Mutating a nanobody against a YozE SAM-like domain

The surface this nanobody covers is made of helices and loops, where hydrophobic side chains lie among polar and positively charged ones. It belongs to a YozE SAM-like domain-containing protein from Clostridium, and the sequence shown may be just one domain of that protein.

Target: MNRIILVDEKTTFRQWIVKSYLDNNPRGDLARDVLKDVNFPNTHDYSEMVDYLRYKKACKEAMDVFRSSYRTFAKLKGLD

Starting nanobody: EVQLVESGGGLVQAGGSLRLSCVASGITIGNHLLAWYRQPPGNERDWVATIYNENTLYADSVKGRFTVSRDNAKNTLYLQMNSLEPEDTATYYCWDFNNDIWGQGTLVTVSS

Folding the sequences together gives this model.
Amino acid sequence: MNRIILVDEKTTFRQWIVKSYLDNNPRGDLARDVLKDVNFPNTHDYSEMVDYLRYKKACKEAMDVFRSSYRTFAKLKGLD
Amino acid sequence: EVQLVESGGGLVQAGGSLRLSCVASGITIGNHLLAWYRQPPGNERDWVATIYNENTLYADSVKGRFTVSRDNAKNTLYLQMNSLEPEDTATYYCWDFNNDIWGQGTLVTVSS
Repeated sequence: MNRIILVDEKTTFRQWIVKSYLDNNPRGDLARDVLKDVNFPNTHDYSEMVDYLRYKKACKEAMDVFRSSYRTFAKLKGLD
Repeated sequence: EVQLVESGGGLVQAGGSLRLSCVASGITIGNHLLAWYRQPPGNERDWVATIYNENTLYADSVKGRFTVSRDNAKNTLYLQMNSLEPEDTATYYCWDFNNDIWGQGTLVTVSS
């Protein structure tokens, strides 16, 4: 499969999302939340991050932003 | 091996100033997303400030008093802390998000 990989394979979602910390939009809000939360999982495991956000009682809107942001992240890494 | 080492902490009276340094070795930090955190005694680490390229962001509690900067020639991240208050007492850590590494911390104690 010949894909242009826009994000290094070693980069985790946490490492990627915090770079949006200045964006004035919901993705930027997520980035700032992740930046402030040292316990946000630094993992490649999507389910671990979902479980963490549920443990922290993230609202529906925050969960929707996470899922949307993760979909973008996965596309840029060439992941499904 | 990649390492971050914080320094510049110490005992200072309220209203005083300190400048913290975070020296990186084994990597070049010039375009990395870097941040300062602090851990007050008996508490969790709190975010203090972030710098990425030329852009900075500060926690509300330190805005206007603290300035984050970096010197790429010295491979060093700085935190200038002015108008220090007793609630600023903490161990201060730097973090390189690109490499997901922390320094070992430097203690700042602000006395009344």

Every structure here is computed, as is every gain or loss in binding, and none has been checked by experiment. Residues are numbered sequentially along each chain, without an antibody numbering scheme. Mutations are always in the nanobody, and each design is compared with the template, the best design up to that point.

1. What does L33D do in CDR1? The leucine rests against the target's V18, K19 and Y21. The design is predicted to bind far worse, and no reliable bound pose emerges. Although K19 offers an opposite charge, a carboxylate is probably costly to bury beside a valine and an aromatic ring.

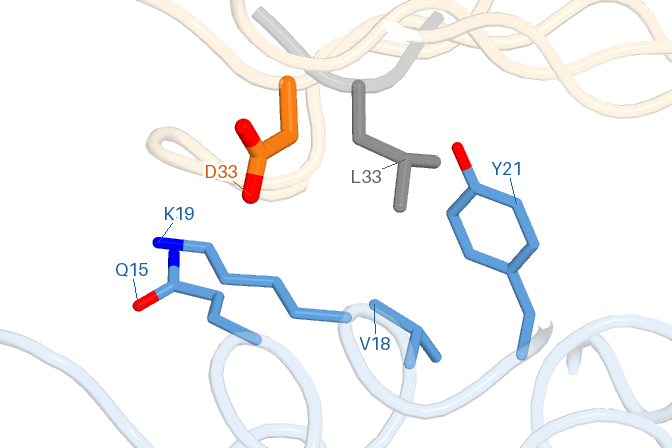
L33D near the target's Q15, V18, K19 and Y21, with the old side chain gray, the new one orange and target residues blue, as in all the close-ups. The close-ups each come from a single predicted structure, whose polar contacts are dashed; the description keeps to bonds found in a majority of the models.

2. How does Y52W fare in CDR2? The tyrosine lies against the target's K19 and Y21, and its backbone hydrogen-bonds to Y21. This design outperforms the starting nanobody in silico and becomes the template. Tryptophan keeps the same contacts, so the gain may come from its broader ring covering those partners more fully.

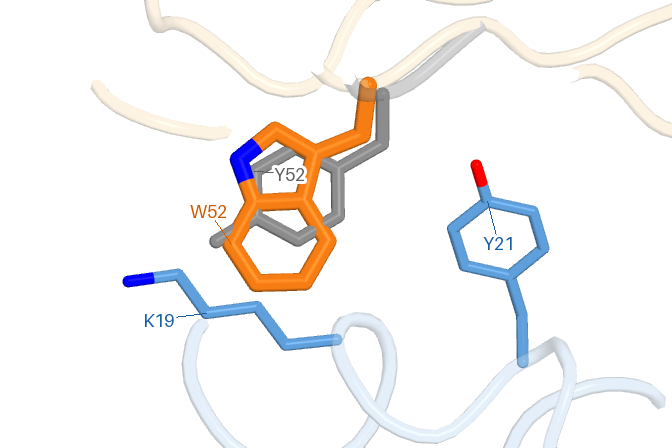
Y52W beside the target's K19 and Y21.

3. What happens when N55R and N98E are made together? In CDR2, N55 touches the target's L22 and makes a backbone hydrogen bond to Y21; in CDR3, the backbone of N98 bonds to the target's Q15. The pair is expected to enhance affinity, and both mutations join the template. The old contacts survive, E98 adds a salt bridge to the target's K19, and R55 comes near the like charge of the target's R3. The salt bridge is a plausible source of the gain, but neither mutation is tested alone.

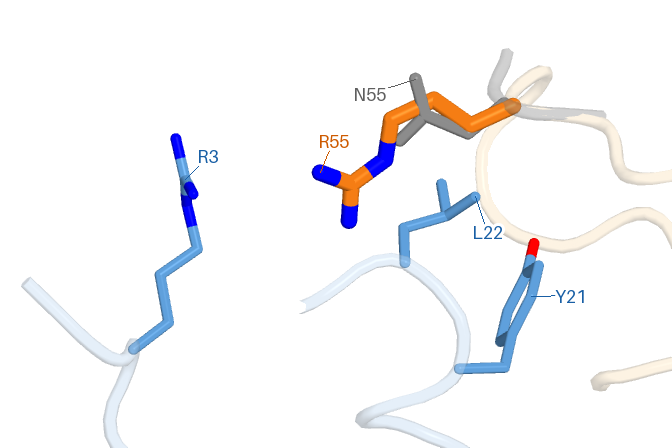
N55R with the target's R3, Y21 and L22.

4. Does T28I change anything? This CDR1 threonine has no lasting contact with the target. The design scores level with the template, so the mutation is not kept. Isoleucine finds no steady partner either, which probably leaves its extra hydrophobic surface unused.

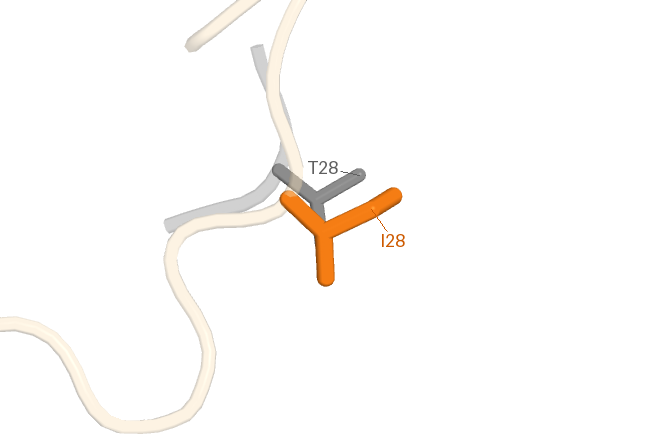
T28I, with no target residue close enough to draw.

5. What comes of combining R55M with F97Y? R55 contacts the target's Y21 and L22 and sits near R3, while F97 in CDR3 leans on the target's V18 and L35 and bonds to Q15 through its backbone. The result is a poorer predicted binder. Methionine removes the like-charge pairing and the other contacts persist, so the contacts do not explain the decline, and either mutation could be responsible.

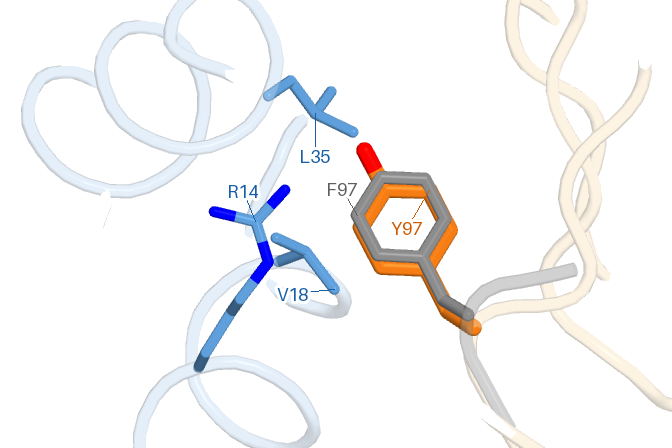
F97Y among the target's R14, V18 and L35.

6. What is the effect of T50S in CDR2? In the template, the threonine touches the target's Y21 and L35. Removing its methyl group is expected to reduce affinity sharply. Serine still reaches L35 but loses Y21, which suggests that the methyl fills a small space against the tyrosine.

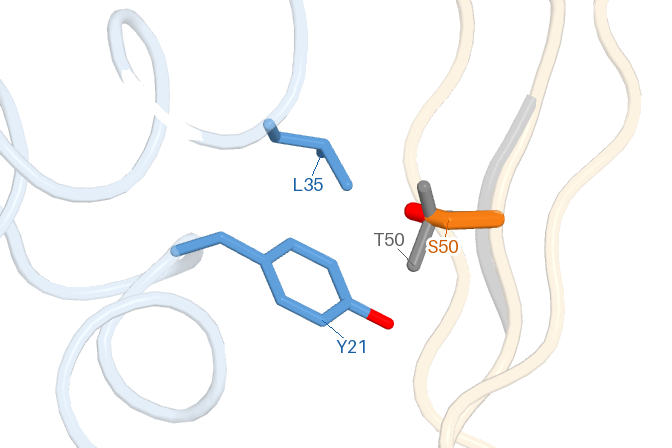
T50S next to the target's Y21 and L35.

7. How does L57T compare with the template? This CDR2 leucine spans the target's Y21, L22 and R32. The design scores far below the template. Threonine retains only Y21, and the nanobody's T50 slips away from the target's L35. The shorter, more polar side chain probably cannot cover the same patch.

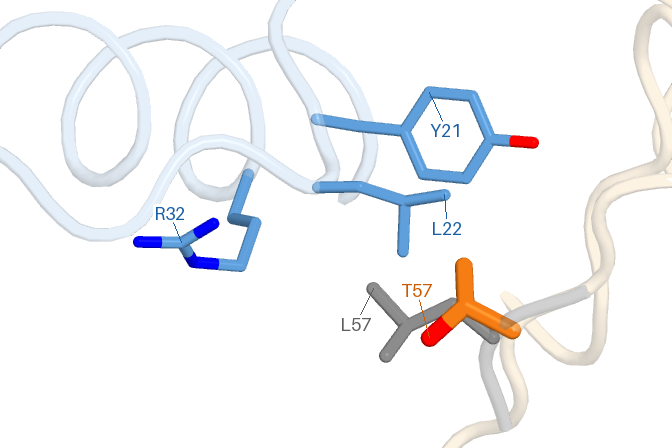
L57T facing the target's Y21, L22 and R32.

8. What do L57F and E98Y do as a pair? L57 nestles against the target's Y21, L22 and R32, and E98 has a salt bridge to K19 and a backbone bond to Q15. Predicted binding is far worse, and the complex cannot be modelled with confidence. A rigid ring may crowd position 57, and tyrosine at 98 cannot form a salt bridge, but the two effects cannot be separated.

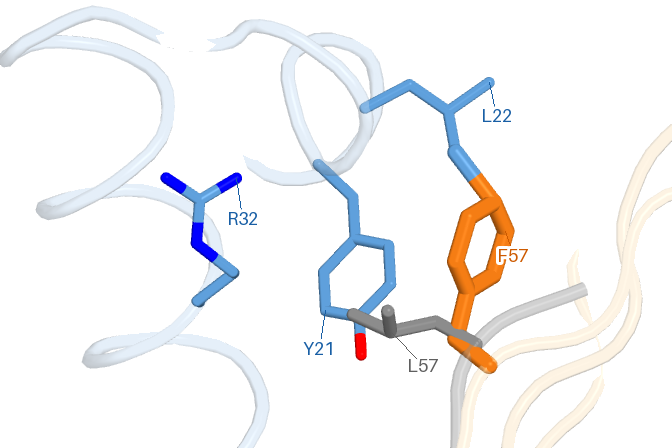
L57F with the target's Y21, L22 and R32.

9. Where does T50W lead? It puts a large ring where threonine meets the target's Y21 and L35. The design underperforms badly in silico. Tryptophan keeps both partners and adds the target's R32 and K36, while the nanobody's L33 picks up L35. However, L33 loses the target's K19, W95 loses R14, and F97 loses its backbone bond to Q15. The bulk seems to shift the nanobody, gaining local contacts at the expense of those elsewhere.

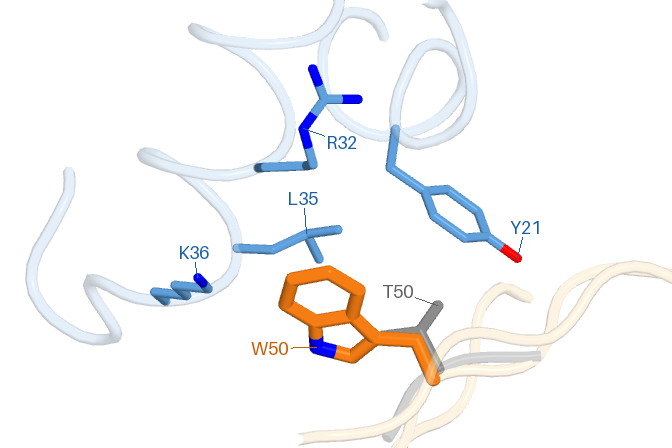
T50W among the target's Y21, R32, L35 and K36.

10. What about L57V? The position stays hydrophobic, with one carbon fewer than the leucine that touches the target's Y21, L22 and R32. This is a far poorer predicted binder. Valine holds on to Y21 alone, just as threonine does. Since the two are similar in shape, the likely problem is short reach and early branching, more than polarity.

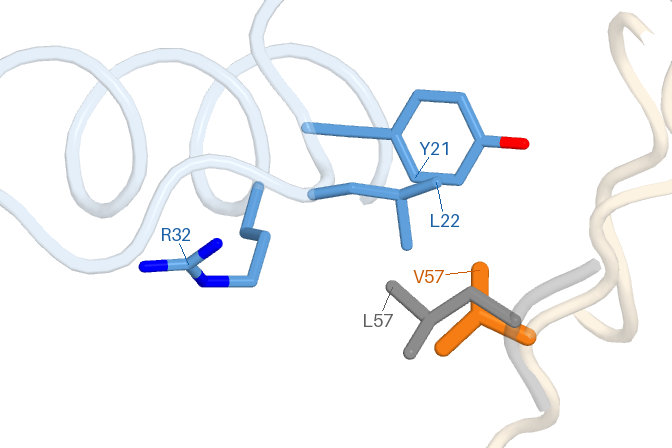
L57V opposite the target's Y21, L22 and R32.

11. How does the interface respond to T50L? A medium-sized hydrocarbon replaces the threonine lying against the target's Y21 and L35. The design is predicted to bind much worse. Leucine touches the same residues, but the nanobody's W52 loses its backbone bond to Y21 and L57 loses the target's L22. Taken with serine and tryptophan, this suggests a space closely matched to threonine, where extra volume displaces neighbors.

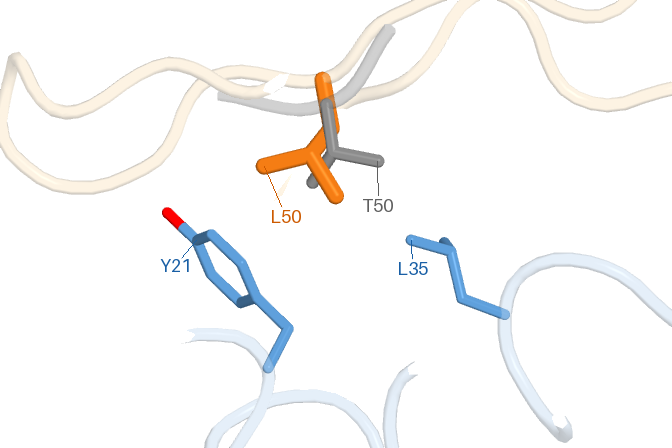
T50L beside the target's Y21 and L35.

12. What follows from L33G? It removes the side chain that contacts the target's V18, K19 and Y21. A large reduction in affinity is expected. Glycine makes no stable contact, and the nanobody's T50 loses the target's L35, although W95 now reaches V18 and D100 reaches Q15. Glycine and aspartate both take away leucine's hydrophobic surface, which this spot appears to need.

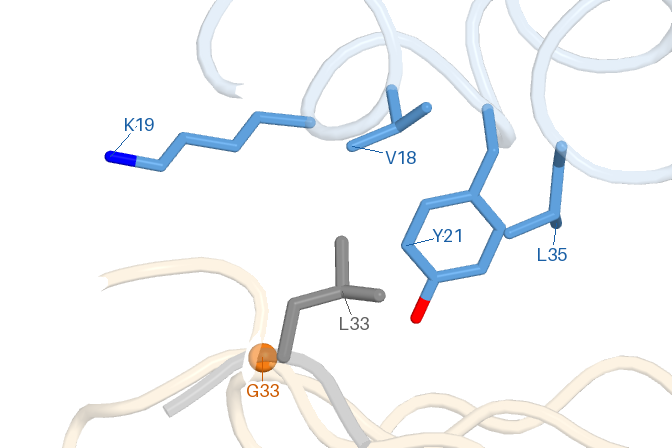
L33G near the target's V18, K19, Y21 and L35.

13. How do W95F and F97I play out in CDR3? W95 rests on the target's R14, and F97 contacts V18 and L35 while bonding to Q15 through its backbone. Predicted binding is essentially unchanged, and the template stays. F95 only grazes R14; I97 keeps the backbone bond and V18, trading L35 for contact with Q15. Both positions may tolerate smaller side chains, or the two effects may cancel.

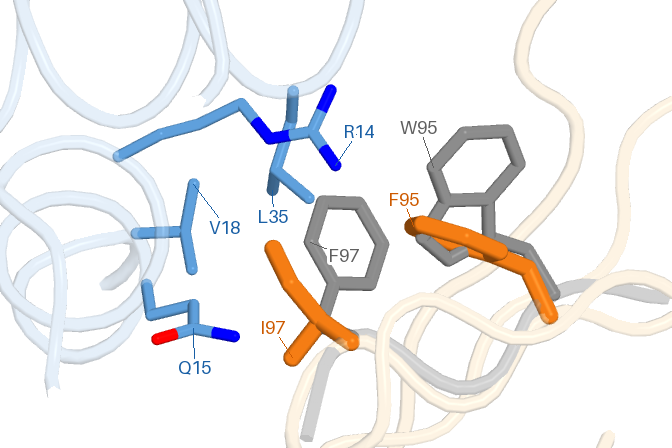
W95F and F97I with the target's R14, Q15, V18 and L35.

14. What does D100Y bring to CDR3? The aspartate forms a salt bridge with the target's R14, and it touches and hydrogen-bonds to N42. The design falls far below the template in silico. Tyrosine hydrogen-bonds to R14 and lies against R14, Q15 and N42, but the salt bridge and the bond to N42 disappear, as does the contact of the nanobody's W95 with R14. Added surface seems a poor substitute for the charge pair.

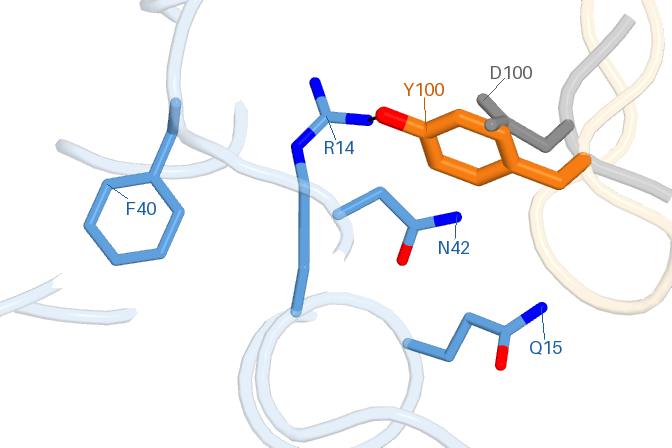
D100Y among the target's R14, Q15, F40 and N42.

15. What results from R55N together with D100N? R55 contacts the target's Y21 and L22 near R3, and D100 pairs with R14 and bonds to N42. The combination scores below the template. N55 keeps Y21 and L22 without the like-charge pairing. N100 keeps the hydrogen bond to N42 but has no salt bridge, and the nanobody's W95 again loses R14. The missing charge at 100 would agree with D100Y, though the reversal at 55 may also contribute.

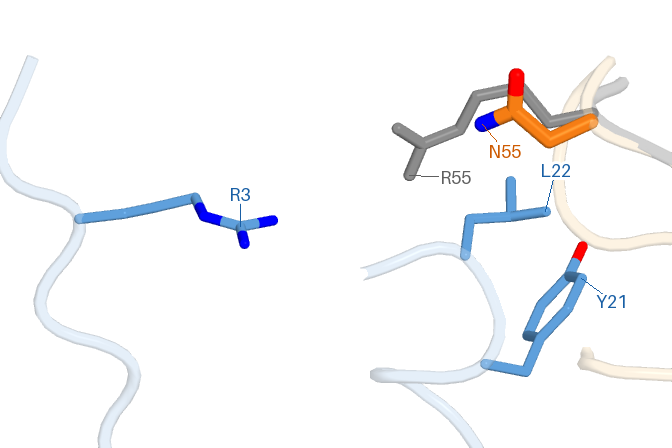
R55N with the target's R3, Y21 and L22.

16. How does F97N turn out? A small amide replaces the ring that lies on the target's V18 and L35, at a position whose backbone bonds to Q15. The design is predicted to bind far better and becomes the template. Asparagine keeps that bond, settles against Q15 and adds a hydrogen bond to the backbone of Q15. It gives up V18 and L35, while the nanobody's T50 loses L35 and W95 loses R14. A well-placed polar bond apparently outweighs these losses.

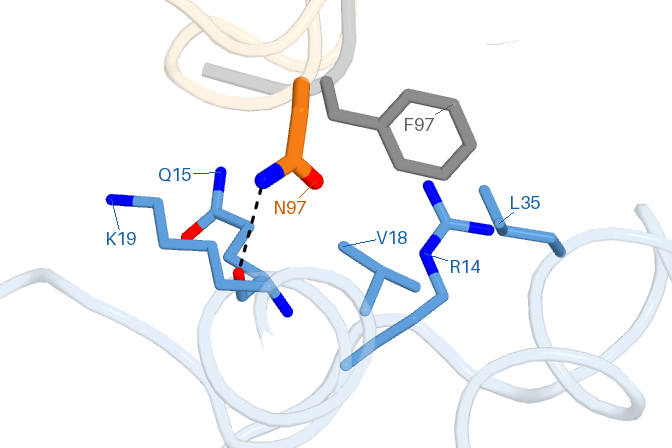
F97N among the target's R14, Q15, V18, K19 and L35.

17. What do I51Q and T56Q do in CDR2? Both original residues merely brush the target's Y21, and T56 also brushes L22. The design underperforms the new template in silico and is set aside. The glutamines stay just as peripheral, yet the nanobody's D100 loses its salt bridge to the target's R14. An indirect shift in the pose is possible, but the local contacts reveal no cause in either mutation.

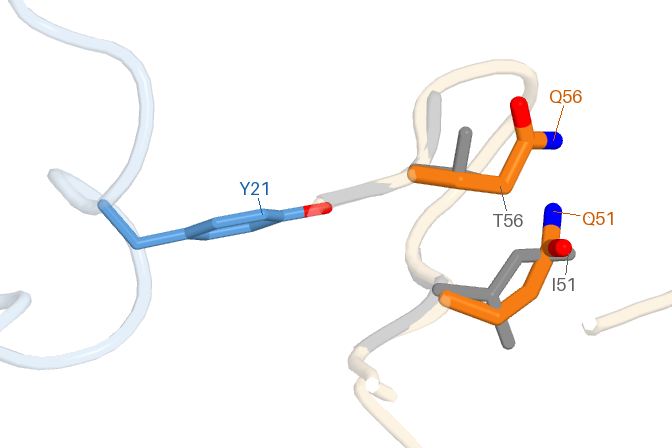
I51Q and T56Q near the target's Y21.

18. What is the outcome of N97W? The asparagine sits against the target's Q15 and hydrogen-bonds with it. The mutation is expected to reduce affinity greatly. Tryptophan spreads over the target's R14, V18, V34, L35 and V38, and the nanobody's T50 and D100 regain contact with L35 and N42, respectively. The bonds to Q15 are gone, however, which again suggests that they matter more here than hydrophobic coverage.

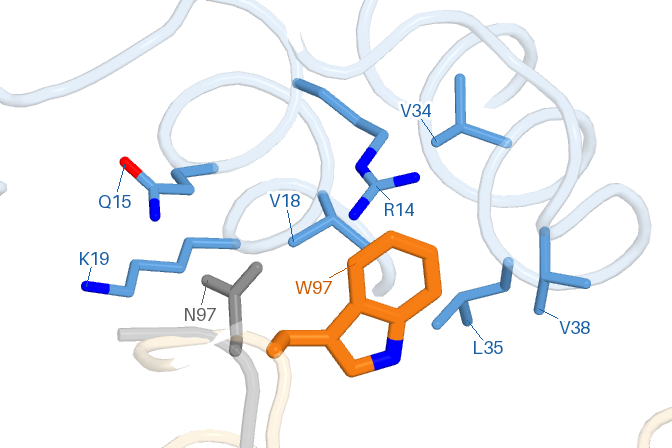
N97W among the target's R14, Q15, V18, K19, V34, L35 and V38.

The best design overall is design 16, which carries Y52W, N55R, F97N and N98E. It is predicted to bind far better than the starting nanobody, and its interface is modelled with confidence.

Final nanobody: EVQLVESGGGLVQAGGSLRLSCVASGITIGNHLLAWYRQPPGNERDWVATIWNERTLYADSVKGRFTVSRDNAKNTLYLQMNSLEPEDTATYYCWDNENDIWGQGTLVTVSS

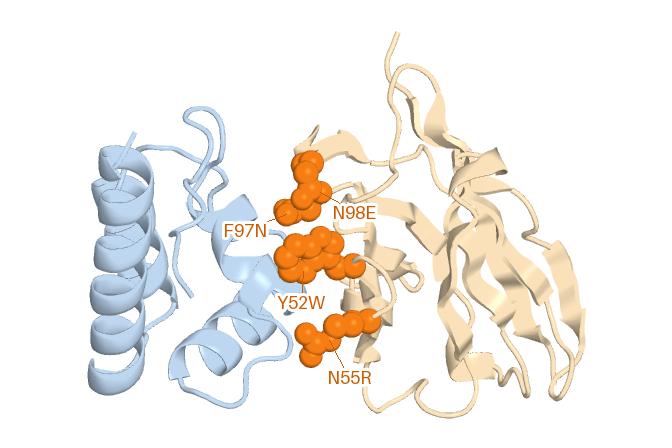
The whole final complex, with the target pale blue, the nanobody pale orange and side chains that differ from the start shown as orange spheres.

Around the target's Y21, the predictions favor closely fitted, largely hydrophobic side chains: leucine at nanobody position 33, threonine at 50, tryptophan at 52 and leucine at 57. The backbones of 52 and 55 hydrogen-bond to Y21. Arginine at 55 is carried along, but its own value is unresolved. The nanobody's framework residues Y37, W47 and W102 cover the target's L35, K36 and V38, and remain untested.

In CDR3, the predictions favor polar partners: asparagine at 97 for the target's Q15, aspartate at 100 for R14 and N42, and probably glutamate at 98 for K19. They argue against removing these charges, returning a large ring to 97, putting aspartate or glycine at 33, resizing 50 or shortening 57. On this surface, a close fit and well-placed polar bonds appear to count for more than touching as many residues as possible.